# Building a Nanobody Interface on a GntR-Type Protein, One Edit at a Time

The target is an HTH gntR-type domain-containing protein from Hyphomicrobiales, and the binder is a nanobody. GntR-family proteins are typically bacterial transcription regulators that bind DNA.

Target sequence: MSVTPLRDRIADLILSGEFRPGDNLDEQALALRFGVSRTPVREALHQLAPSGLIEMRPRRPTLVKRLNPAQLADAFEALGEIEALCARYSADRMSQIERMQLSEIMKRGDGIAARNDRELYRAVDSEFHNAVHEGARNASLHRLASQMRMQVAPYGASPYTLPGWSADLSVPHQQHKRIAEAITARDSGSAHRLMAEHIALSSATFQTIWSDKTMQEEAASKLRRKRRS

Starting nanobody: EVQLVESGGGLVQPGGSLRLSCTTSTSIQGQFLMGWYRQAPGKQRELVASIFMGGGTIYADSMKGRFTISRDNARNTVFLEMNNLTTEDTAVYYCNAAVMKSVKNREHYWGQGTQVTVSS

Structure prediction before any mutation:
């Protein structure tokens, strides 16, 4: 019976891929969509801006934050280092209860990944990474990891907005399970390495899709083609 | 260092089918993207199809509906099923693997190619 804050509802539209990097977030259209006036929408956007998910500009449309390819690669490199440290520390520092909870997250993920249920698996993914960040017992790393994941999260949704795109969620899920197993076994070296590998592999997919000339050309470049002719 | 070996090329009549295989020297779990390219005489090498580690696929527009790419991680093999072939599909077909050395550094590896000839 809780009402989801408007800020979080707007964030979910971006994280689900309904709004993509560079898309316009029209305050009036959002107000109509959510059945509210423009004032609470503007307030929600203002609350969301510090997360790095959107870019608010004076007297100009609010946009979903867009990173160029070099900026995206930088963000994933930083994220990979931070997440790997979190996994290393979690292997040493998680309580027994937290290790049990991590295992339960992975068990819930088994069925969701087997059904290839993208929307539910996004929640499993978020729970897994959040648990690893919390288990690291370092509030600064937790905050940095959360900020960096938010910055790149819209790019993780991009492949699933393509017509006909399908990818096997068992692949990232097996990667998560190997990390969780290393953490549960207190194998901090393997936890670090496996998390770094996981981020490198997942980021490669997102970077390739984002750099896809055809997608970018279709979205942005109709005028550019006309000028060349 | 990744070595790629293509097979399955040959001579086929128009309307026929072929299945190309590409086997790698190492586990393809490290190759986040694998694909098939082709090069006809006097033309530039062009993408035919690519497949990501998780199974997502990209096809060049002219190959849609006729060609299917798939991967078998256990056998370190990527396949290209080619149906309804025409003389315009005559080319050397090359396997490619992209390997992430780091988040910012990818390297590409190529096979020697396998000839596909479609003639009546």
């Amino acid at each position: 019976m809780s009402v989801t804050p408007l800020r979080d509802r707007i964030a979910d539209l971006i994280l689900s891929g309904e709004f993509r990097p560079g898309d316009n977030l029209d305050e009036q259209a959002l107000a109509l969509r959510f059945g509210v006036s423009r004032t609470p929408v503007r307030e929600a956007l203002h609350q969301l801006a510090p997360s790095g998910l959107i870019e608010m500009r004076p007297r100009r449309p609010t946009l979903v934050k867009r990173l160029n390819p070099a900026q995206l690669a930088d963000a994933f490199e930083a994220l990979g280092e931070i997440e790997a440290l979190c996994a290393r520390y979690s292997a040493d520092r998680m309580s027994q209860i937290e290790r049990m909870q991590l295992s339960e997250i992975m068990k819930r993920g088994d069925g969701i990944a087997a059904r290839n249920d993208r929307e539910l698996y996004r929640a499993v993914d978020s729970e897994f990474h959040n648990a690893v960040h919390e288990g690291a017992r370092n509030a600064s790393l937790h905050r940095l990891a959360s900020q960096m994941r938010m910055q790149v999260a819209p790019y993780g949704a991009s492949p699933y907005t393509l017509p006909g795109w399908s990818a096997d969620l068992s692949v990232p899920h097996q990667q998560h399970k190997r990390i969780a197993e290393a953490i549960t076994a207190r194998d901090s070296g393997s936890a670090h390495r496996l998390m770094a590998e996981h981020i490198a592999l997942s980021s490669a997919t997102f970077q390739t899709i984002w750099s896809d000339k055809t997608m970018q050309e279709e979205a942005a470049s109709k005028l550019r083609r006309k000028r060349r002719s | 260092e990744v070595q790629l070996v293509e097979s399955g090329g040959g001579l086929v009549q128009p309307g026929g089918s072929l299945r190309l295989s590409c086997t790698t020297s190492t586990s393809i779990q490290g190759q986040f993207l694998m694909g098939w390219y082709r090069q006809a005489p006097g033309k530039q090498r062009e993408l035919v199809a690519s497949i990501f580690m998780g199974g997502g696929t990209i096809y060049a527009d002219s190959m849609k509906g006729r060609f299917t790419i798939s991967r078998d991680n256990a056998r370190n093999t990527v396949f290209l099923e080619m149906n309804n072939l025409t003389t315009e599909d005559t080319a050397v077909y090359y396997c490619n693997a992209a390997v992430m050395k780091s988040v910012k550094n990818r390297e590409h590896y190529w096979g020697q190619g396998t000839q596909v000839t479609v003639s009546s």

Residues are numbered sequentially along each chain, so the nanobody numbers do not follow an antibody numbering scheme. Structures and binding outcomes here were all computed from models, and none has been tested at the bench.

The site is mostly helical. One helix offers Ala73, Asp74, Phe76 and Glu77, which combine greasy surface with negative charge. A long stretch from Ile199 to Gln216 supplies small and greasy residues such as Ala200, Leu201, Ala204 and Ile209, along with polar Thr205 and Thr208. A loop from Leu162 to Asp168 contributes Trp165, and Val171 lies just beyond it.

In the starting model, the binder's CDR1 placed Phe32 against target Ala204. In CDR2, Phe52 sat among Trp165, Thr205, Thr208 and Ile209, Met53 touched Val171 and Leu201, and Gly54 and Gly56 made backbone hydrogen bonds with Asp168 and Ser166. In CDR3, Met100 met Ala204, Val103 met Phe76, Glu77 and Ala200, Lys104 formed salt bridges with Asp74 and Glu77, and Arg106 hydrogen-bonded to Thr208.

## Step 1: Phe52→Tyr and Gly54→Arg

These two edits changed neighboring parts of CDR2. Together they are strongly disfavored by the calculation, and the starting design remained the working design. Phe52 had been packed among Trp165, Thr205, Thr208 and Ile209, while Gly54 paired with Asp168 through its backbone. The edited binder could not be placed reliably, so its new contacts cannot be read. One possible reason is that arginine's bulk suits this close backbone contact poorly, but the pair does not show which edit did the harm.

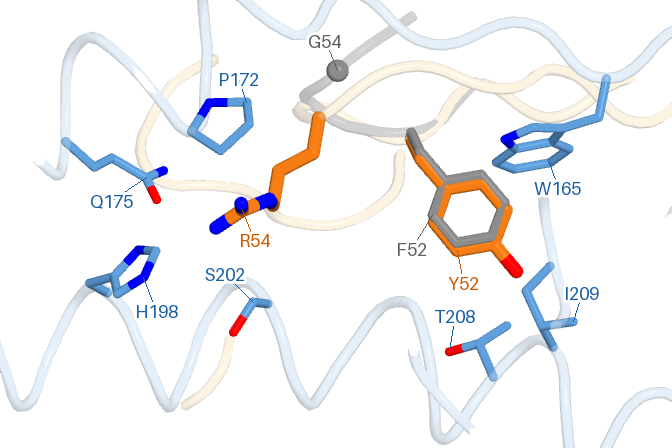
Close-up of Phe52→Tyr and Gly54→Arg near target residues Trp165, Thr208 and Ile209, with the old side chains in gray, the new ones in orange and the target's residues in blue. In every panel, a dashed line is a polar contact in that particular model; the text counts only contacts that most of the models share.

## Step 2: Phe52→Tyr and Met53→Ser

Phe52→Tyr came up again, now beside Met53→Ser. The pair is predicted to bind much more weakly, so the working design did not change. Met53 had rested on the target's Val171 and Leu201, both greasy. Serine is shorter and polar, and probably a poor substitute there. The model again gave no dependable placement, and the two effects cannot be separated.

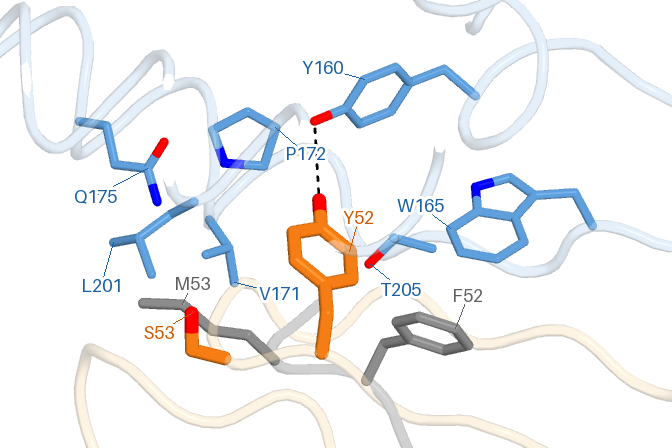
Close-up of Phe52→Tyr and Met53→Ser near target residues Trp165, Val171, Leu201 and Thr205.

## Step 3: Met100→Ile and Lys104→His

Both edits fell in CDR3. The combination is computed to be highly unfavorable and was not kept. Met100 had touched Ala204, while Lys104 lay along Ala73, Asp74 and Glu77, with salt bridges to the two acids. Histidine is mostly uncharged at neutral pH, so weaker charge pairing is a likely contributor. The edited complex had no reliable pose to confirm this, and Met100→Ile may have added to the loss.

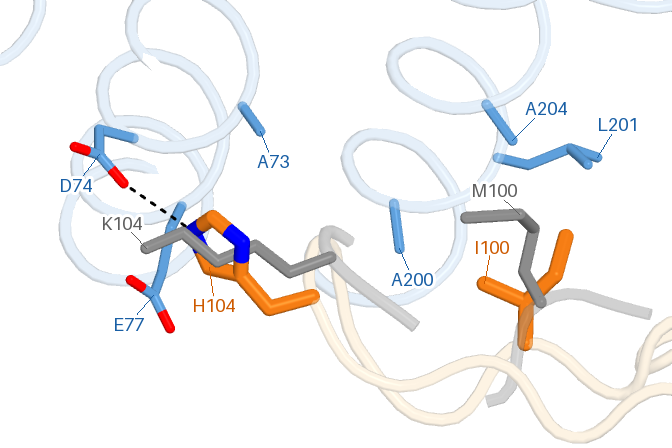
Close-up of Met100→Ile and Lys104→His near target residues Asp74, Glu77, Ala200 and Ala204.

## Step 4: Gly54→Asn

This single edit gave the CDR2 glycine a small polar side chain. It is favored by the calculation, and it became part of the working design. Asn54 kept the backbone hydrogen bond with Asp168 and added contacts with Ala167 and Val171, although Gly56 lost its backbone bond to Ser166. The likely benefit is extra contact surface from a side chain still small enough to fit.

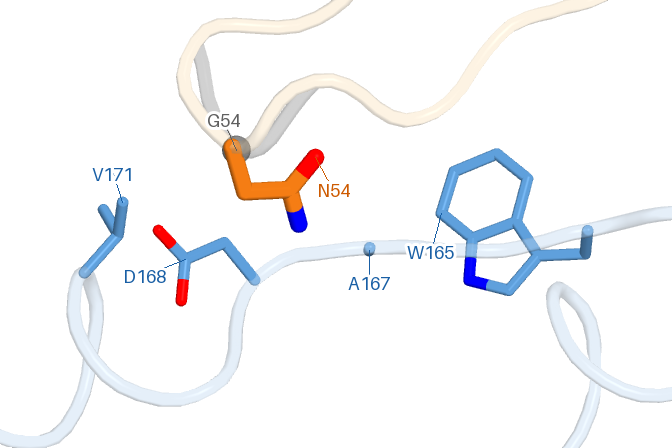
Close-up of Gly54→Asn near target residues Trp165, Ala167, Asp168 and Val171.

## Step 5: Phe32→Tyr

In CDR1, this edit kept the aromatic ring and added a hydroxyl group. The computed binding was essentially unchanged, and the edit was not carried forward. Phe32 had touched Ala204 and Thr205; Tyr32 kept only Ala204. Elsewhere, Met100 gained contact with Ala200, while Val103 lost a backbone hydrogen bond to Gln207. These small exchanges may roughly cancel.

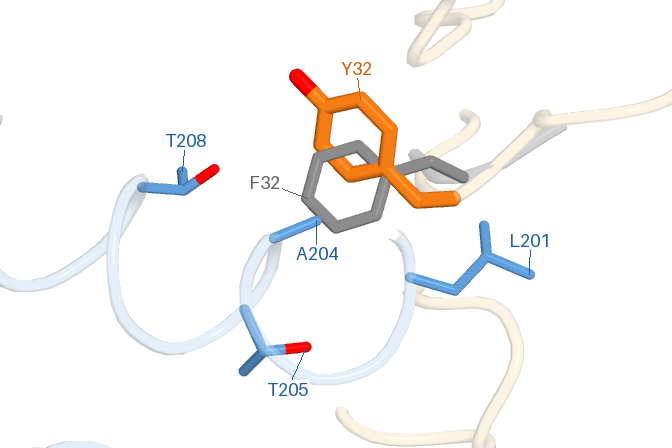
Close-up of Phe32→Tyr near target residues Leu201, Ala204, Thr205 and Thr208.

## Step 6: Phe52→Tyr and Gly56→Pro

Two CDR2 positions changed together here. The result is expected to be a weaker binder, and the working design stayed put. Tyr52 still met Trp165 and Thr208 but lost Thr205 and Ile209. Gly56 had only grazed the loop around Ser166; Pro56 packed against Trp165 and Ala167. The binder also shifted on the target, and Val103 lost its backbone hydrogen bond to Gln207. Proline's rigidity may have contributed to the shift, though the paired edits leave that open.

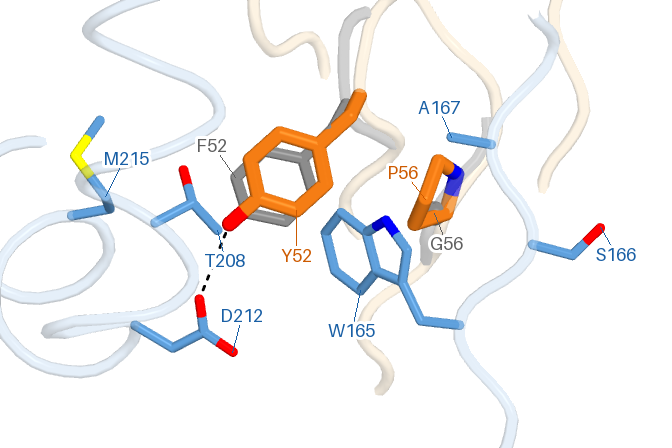
Close-up of Phe52→Tyr and Gly56→Pro near target residues Trp165, Ala167 and Thr208, with the old binder laid onto the new pose.

## Step 7: Ile58→Leu and Arg106→Leu

This step joined an edit late in CDR2 to one in CDR3. The pair is disfavored by the calculation and was set aside. Leu58 gained contact with Trp165, where Ile58 had made only slight contact with Leu162 and Ile209. Leu106 touched Ala204, but the hydrogen bond from Arg106 to Thr208 was gone. The pose moved: Phe52 lost Trp165 and Thr208, and Asn54 lost Ala167, while residues 44, 45 and 47, outside the three loops, picked up target contacts. Losing arginine's charge and polar reach may have weakened the original arrangement, but two edits were in play.

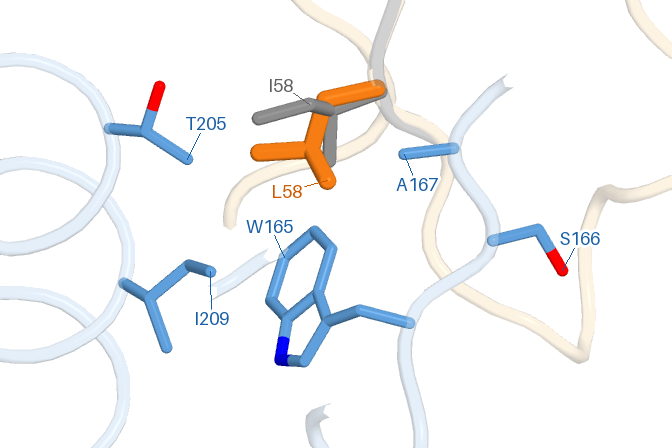
Close-up of Ile58→Leu near target residues Trp165, Ser166, Thr205 and Ile209, with the old binder laid onto the new pose.

## Step 8: Ile58→Leu and Arg106→His

Leu58 returned, this time with histidine at position 106. This version is predicted to bind far more weakly, and the working design was left alone. The starting contacts were the same as before: a light touch by Ile58, and the Arg106 hydrogen bond to Thr208. No trustworthy pose emerged, so the contacts offer no explanation for the drop, and its source within the pair is unresolved.

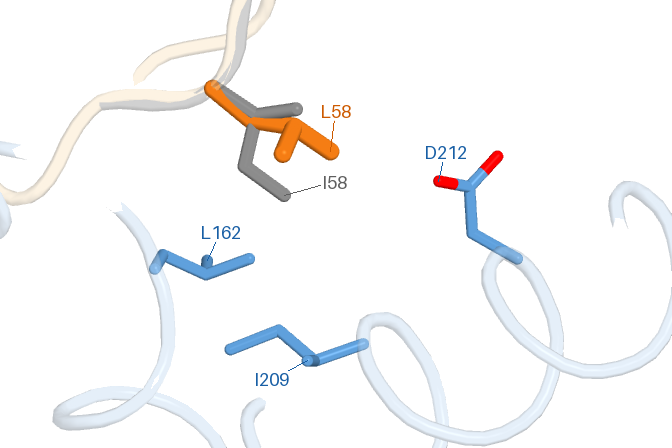
Close-up of Ile58→Leu near target residues Leu162, Ile209 and Asp212, with the variant laid onto the earlier design's pose.

## Step 9: Arg106→Leu

Here the leucine at position 106 was tried alone. It is computed to be unfavorable, and Arg106 stayed. Leu106 packed on Gln207 in place of the hydrogen bond to Thr208. The binder shifted, with Phe52 losing Trp165 and Thr208 and Asn54 losing Ala167, while Leu47 gained contacts with Trp165 and Asp212. The edit was a predicted loss without any help from position 58, which suggests that a greasy side chain does not replace the charged, polar arginine.

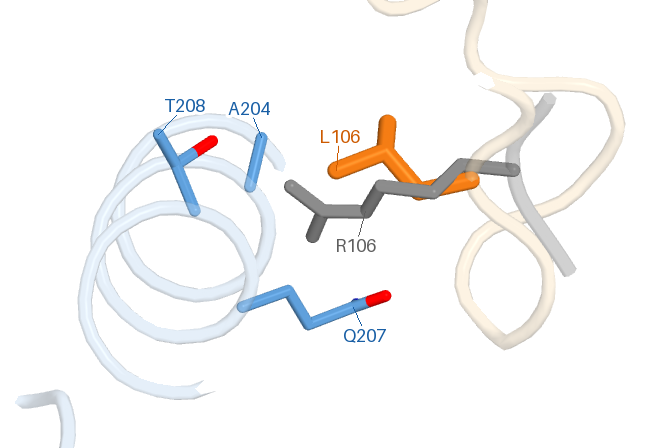
Close-up of Arg106→Leu near target residues Ala204, Gln207 and Thr208, with the old binder laid onto the new pose.

## Step 10: Leu33→Met and Ile58→Leu

One edit lay in CDR1 and the other in CDR2. Together they brought a predicted gain, and both entered the working design. Leu33 had barely met Thr208, and Met33 made no steady contact. Leu58 was busier, packing on Leu162, Gly164 and Trp165. Asn54 exchanged its contact with Ala167 and its backbone bond to Asp168 for contacts with Leu201 and Thr205, and Gly55 took up the backbone bond to Asp168. Leucine's greasy contacts are a plausible source of the gain, but the edits were not separated.

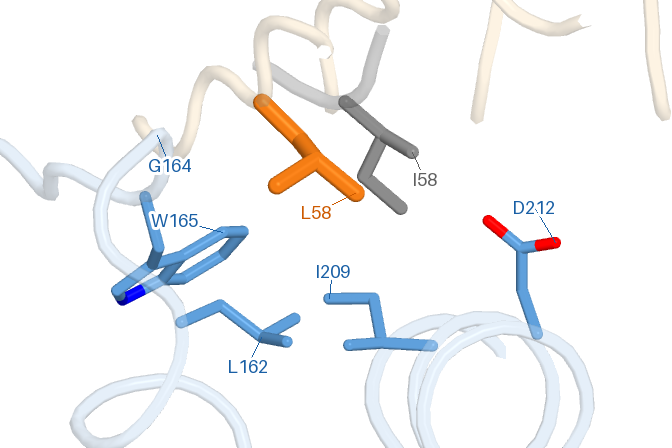
Close-up of Ile58→Leu near target residues Leu162, Gly164, Trp165 and Ile209.

## Step 11: Arg106→Tyr

Position 106 now received a large aromatic residue. The edit is strongly disfavored by the calculation and was not adopted. In the updated working design, Arg106 packed on Ala204 and Gln207; Tyr106 kept only Ala204. The pose shifted, and Phe52 lost contact with Trp165 and Ile209. Tyrosine can form hydrogen bonds but lacks arginine's positive charge and flexibility, which may be why it did not serve here.

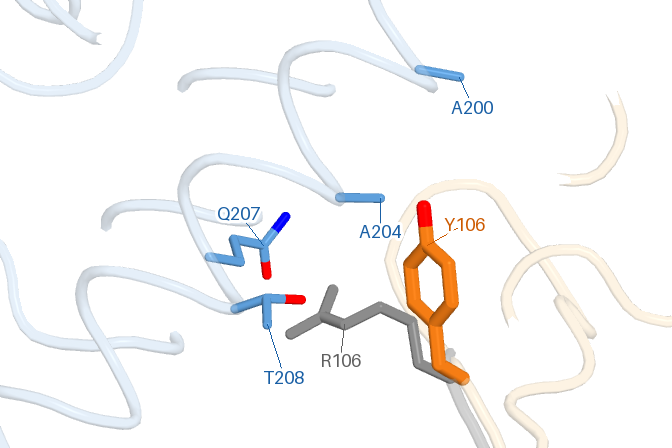
Close-up of Arg106→Tyr near target residues Ala200, Ala204, Gln207 and Thr208.

## Step 12: Phe32→Tyr

This CDR1 edit was repeated in the updated design. Its computed effect was again close to neutral, and Phe32 remained. Tyr32 gave up contact with Thr205, kept Ala204 and gained a hydrogen bond to Thr208. The new polar contact probably did little more than offset the lost packing.

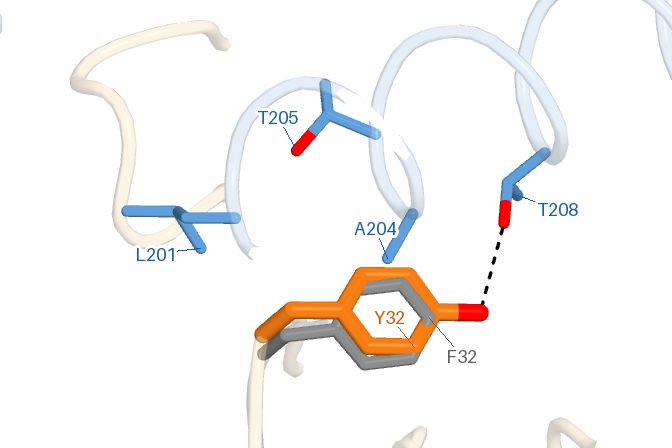
Close-up of Phe32→Tyr near target residues Leu201, Ala204, Thr205 and Thr208.

## Step 13: Gly30→Ile

Gly30 sits in CDR1 and had no steady contact with the target. Replacing it with isoleucine is expected to give a weaker binder, so the glycine stayed. Ile30 made no steady contact either, and the contacts do not explain the loss.

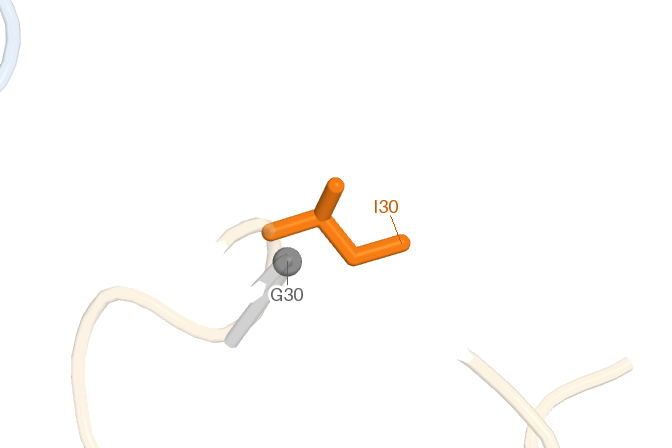
Close-up of Gly30→Ile, with no target residue close enough to be drawn.

## Step 14: Gln29→Leu

The neighboring CDR1 residue was changed from polar to greasy. This is predicted to bind much more weakly, and Gln29 was retained. Neither side chain held a steady target contact. Farther away, Asn54 lost Leu201 and Gly55 lost its backbone bond to Asp168, while Arg106 gained a salt bridge with Asp212. This mixture of gains and losses does not account for so large a drop.

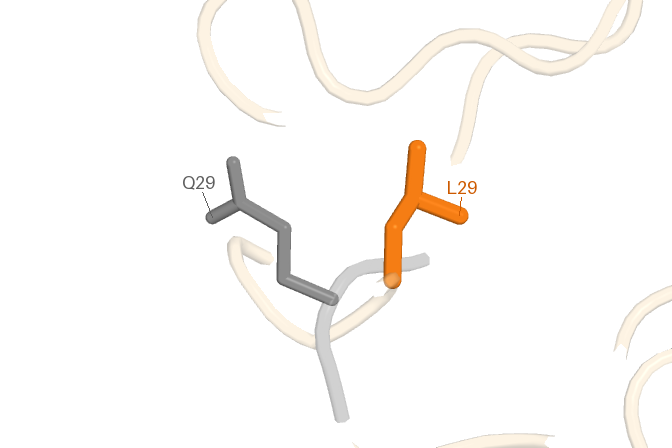
Close-up of Gln29→Leu, with no target residue close enough to be drawn.

## Step 15: Leu58→Ala

This edit cut back the CDR2 leucine on its own. It is computed to be very unfavorable, and Leu58 stayed in place. Leu58 had packed on Leu162, Gly164 and Trp165. Alanine is much smaller and likely leaves that greasy contact underfilled, though the model offered no reliable pose in which to check.

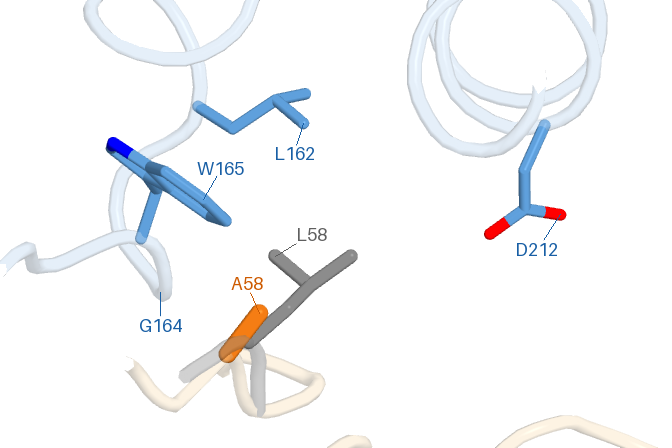
Close-up of Leu58→Ala near target residues Leu162, Gly164, Trp165 and Asp212, with the variant laid onto the earlier design's pose.

## Step 16: Phe32→Tyr and Met100→Val

The CDR1 tyrosine was now joined by a smaller greasy residue in CDR3. The pair is favored by the calculation, and both edits joined the working design. Tyr32 again met Ala204 and hydrogen-bonded to Thr208. Val100 kept Ala200 and exchanged Ala204 for Leu201. Met33 and Phe52 gained contact with Thr208, while Asn54 regained Ala167 but lost Leu201 and Thr205. Since Tyr32 alone was neutral in this same background, the gain points to Val100 or to the two acting together.

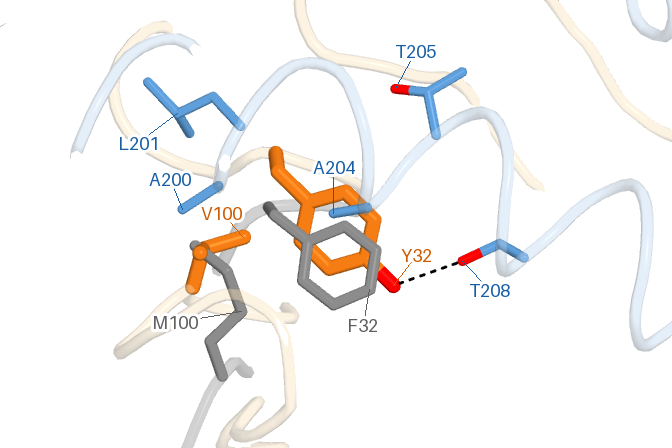
Close-up of Phe32→Tyr and Met100→Val near target residues Ala200, Leu201, Ala204 and Thr208.

## Step 17: Phe52→Val and Gly56→Val

Both edits placed valine in CDR2. The result is predicted to bind far more weakly, and neither was kept. Phe52 had spanned Trp165, Thr205, Thr208 and Ile209; Val52 touched only Leu201 and Thr205. Val56, like Gly56, made only slight contact. The pose shifted, and Tyr32 lost Ala204 while Val103 lost its backbone bond to Gln207. Valine's smaller, nonaromatic side chain probably cannot cover Phe52's surface, although Gly56→Val may share the blame.

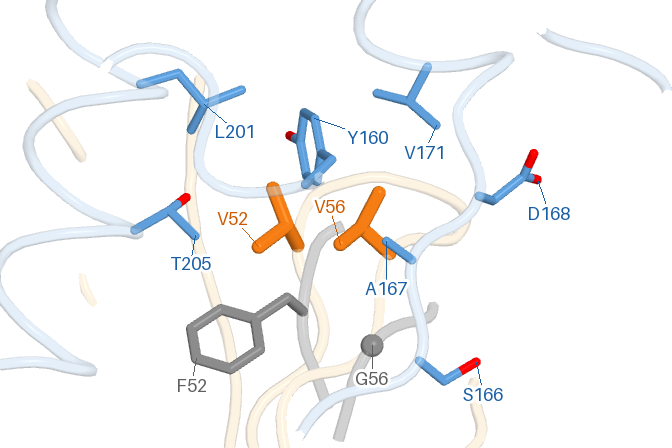
Close-up of Phe52→Val and Gly56→Val near target residues Ser166, Ala167, Val171, Leu201 and Thr205.

## The final design

The best design overall is the one from Step 16, which carries Phe32→Tyr, Leu33→Met, Gly54→Asn, Ile58→Leu and Met100→Val. It is predicted to bind far more tightly than the starting nanobody, and its modeled interface is confident.

Final nanobody: EVQLVESGGGLVQPGGSLRLSCTTSTSIQGQYMMGWYRQAPGKQRELVASIFMNGGTLYADSMKGRFTISRDNARNTVFLEMNNLTTEDTAVYYCNAAVVKSVKNREHYWGQGTQVTVSS

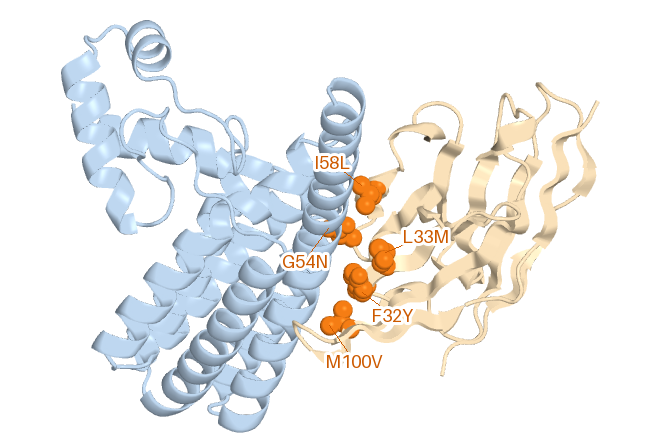
The whole final complex, with the target in pale blue, the binder in pale orange and the side chains that differ from the start as orange spheres.

## What this target wants from a binder

The predictions favor a broad greasy contact anchored by CDR2. Phe52 covers Trp165, Thr205, Thr208 and Ile209, and every design that replaced it lost ground, though always with a second edit present. Position 54 favors a small polar asparagine beside Ala167 and Val171; arginine fared badly there, but only in a pair. Position 58 favors leucine over alanine, while its advantage over isoleucine was never isolated. Met53 is best kept greasy and Gly56 left alone, with the same caution about paired edits.

In CDR3, Lys104 suits the acidic Asp74 and Glu77, and losing its full charge looks risky. Val103 lies beside them, against Phe76, Glu77 and Ala200. Valine at position 100 fits near Ala200 and Leu201, at least alongside Tyr32. Arg106 is worth keeping: leucine and tyrosine were each disfavored alone, and histidine fared badly in a pair.

In CDR1, position 32 accepts either phenylalanine or tyrosine against Ala204. Gly30 and Gln29 are best left unchanged even though they do not steadily touch the target, a reminder that a residue can matter to the prediction for reasons its contacts do not show.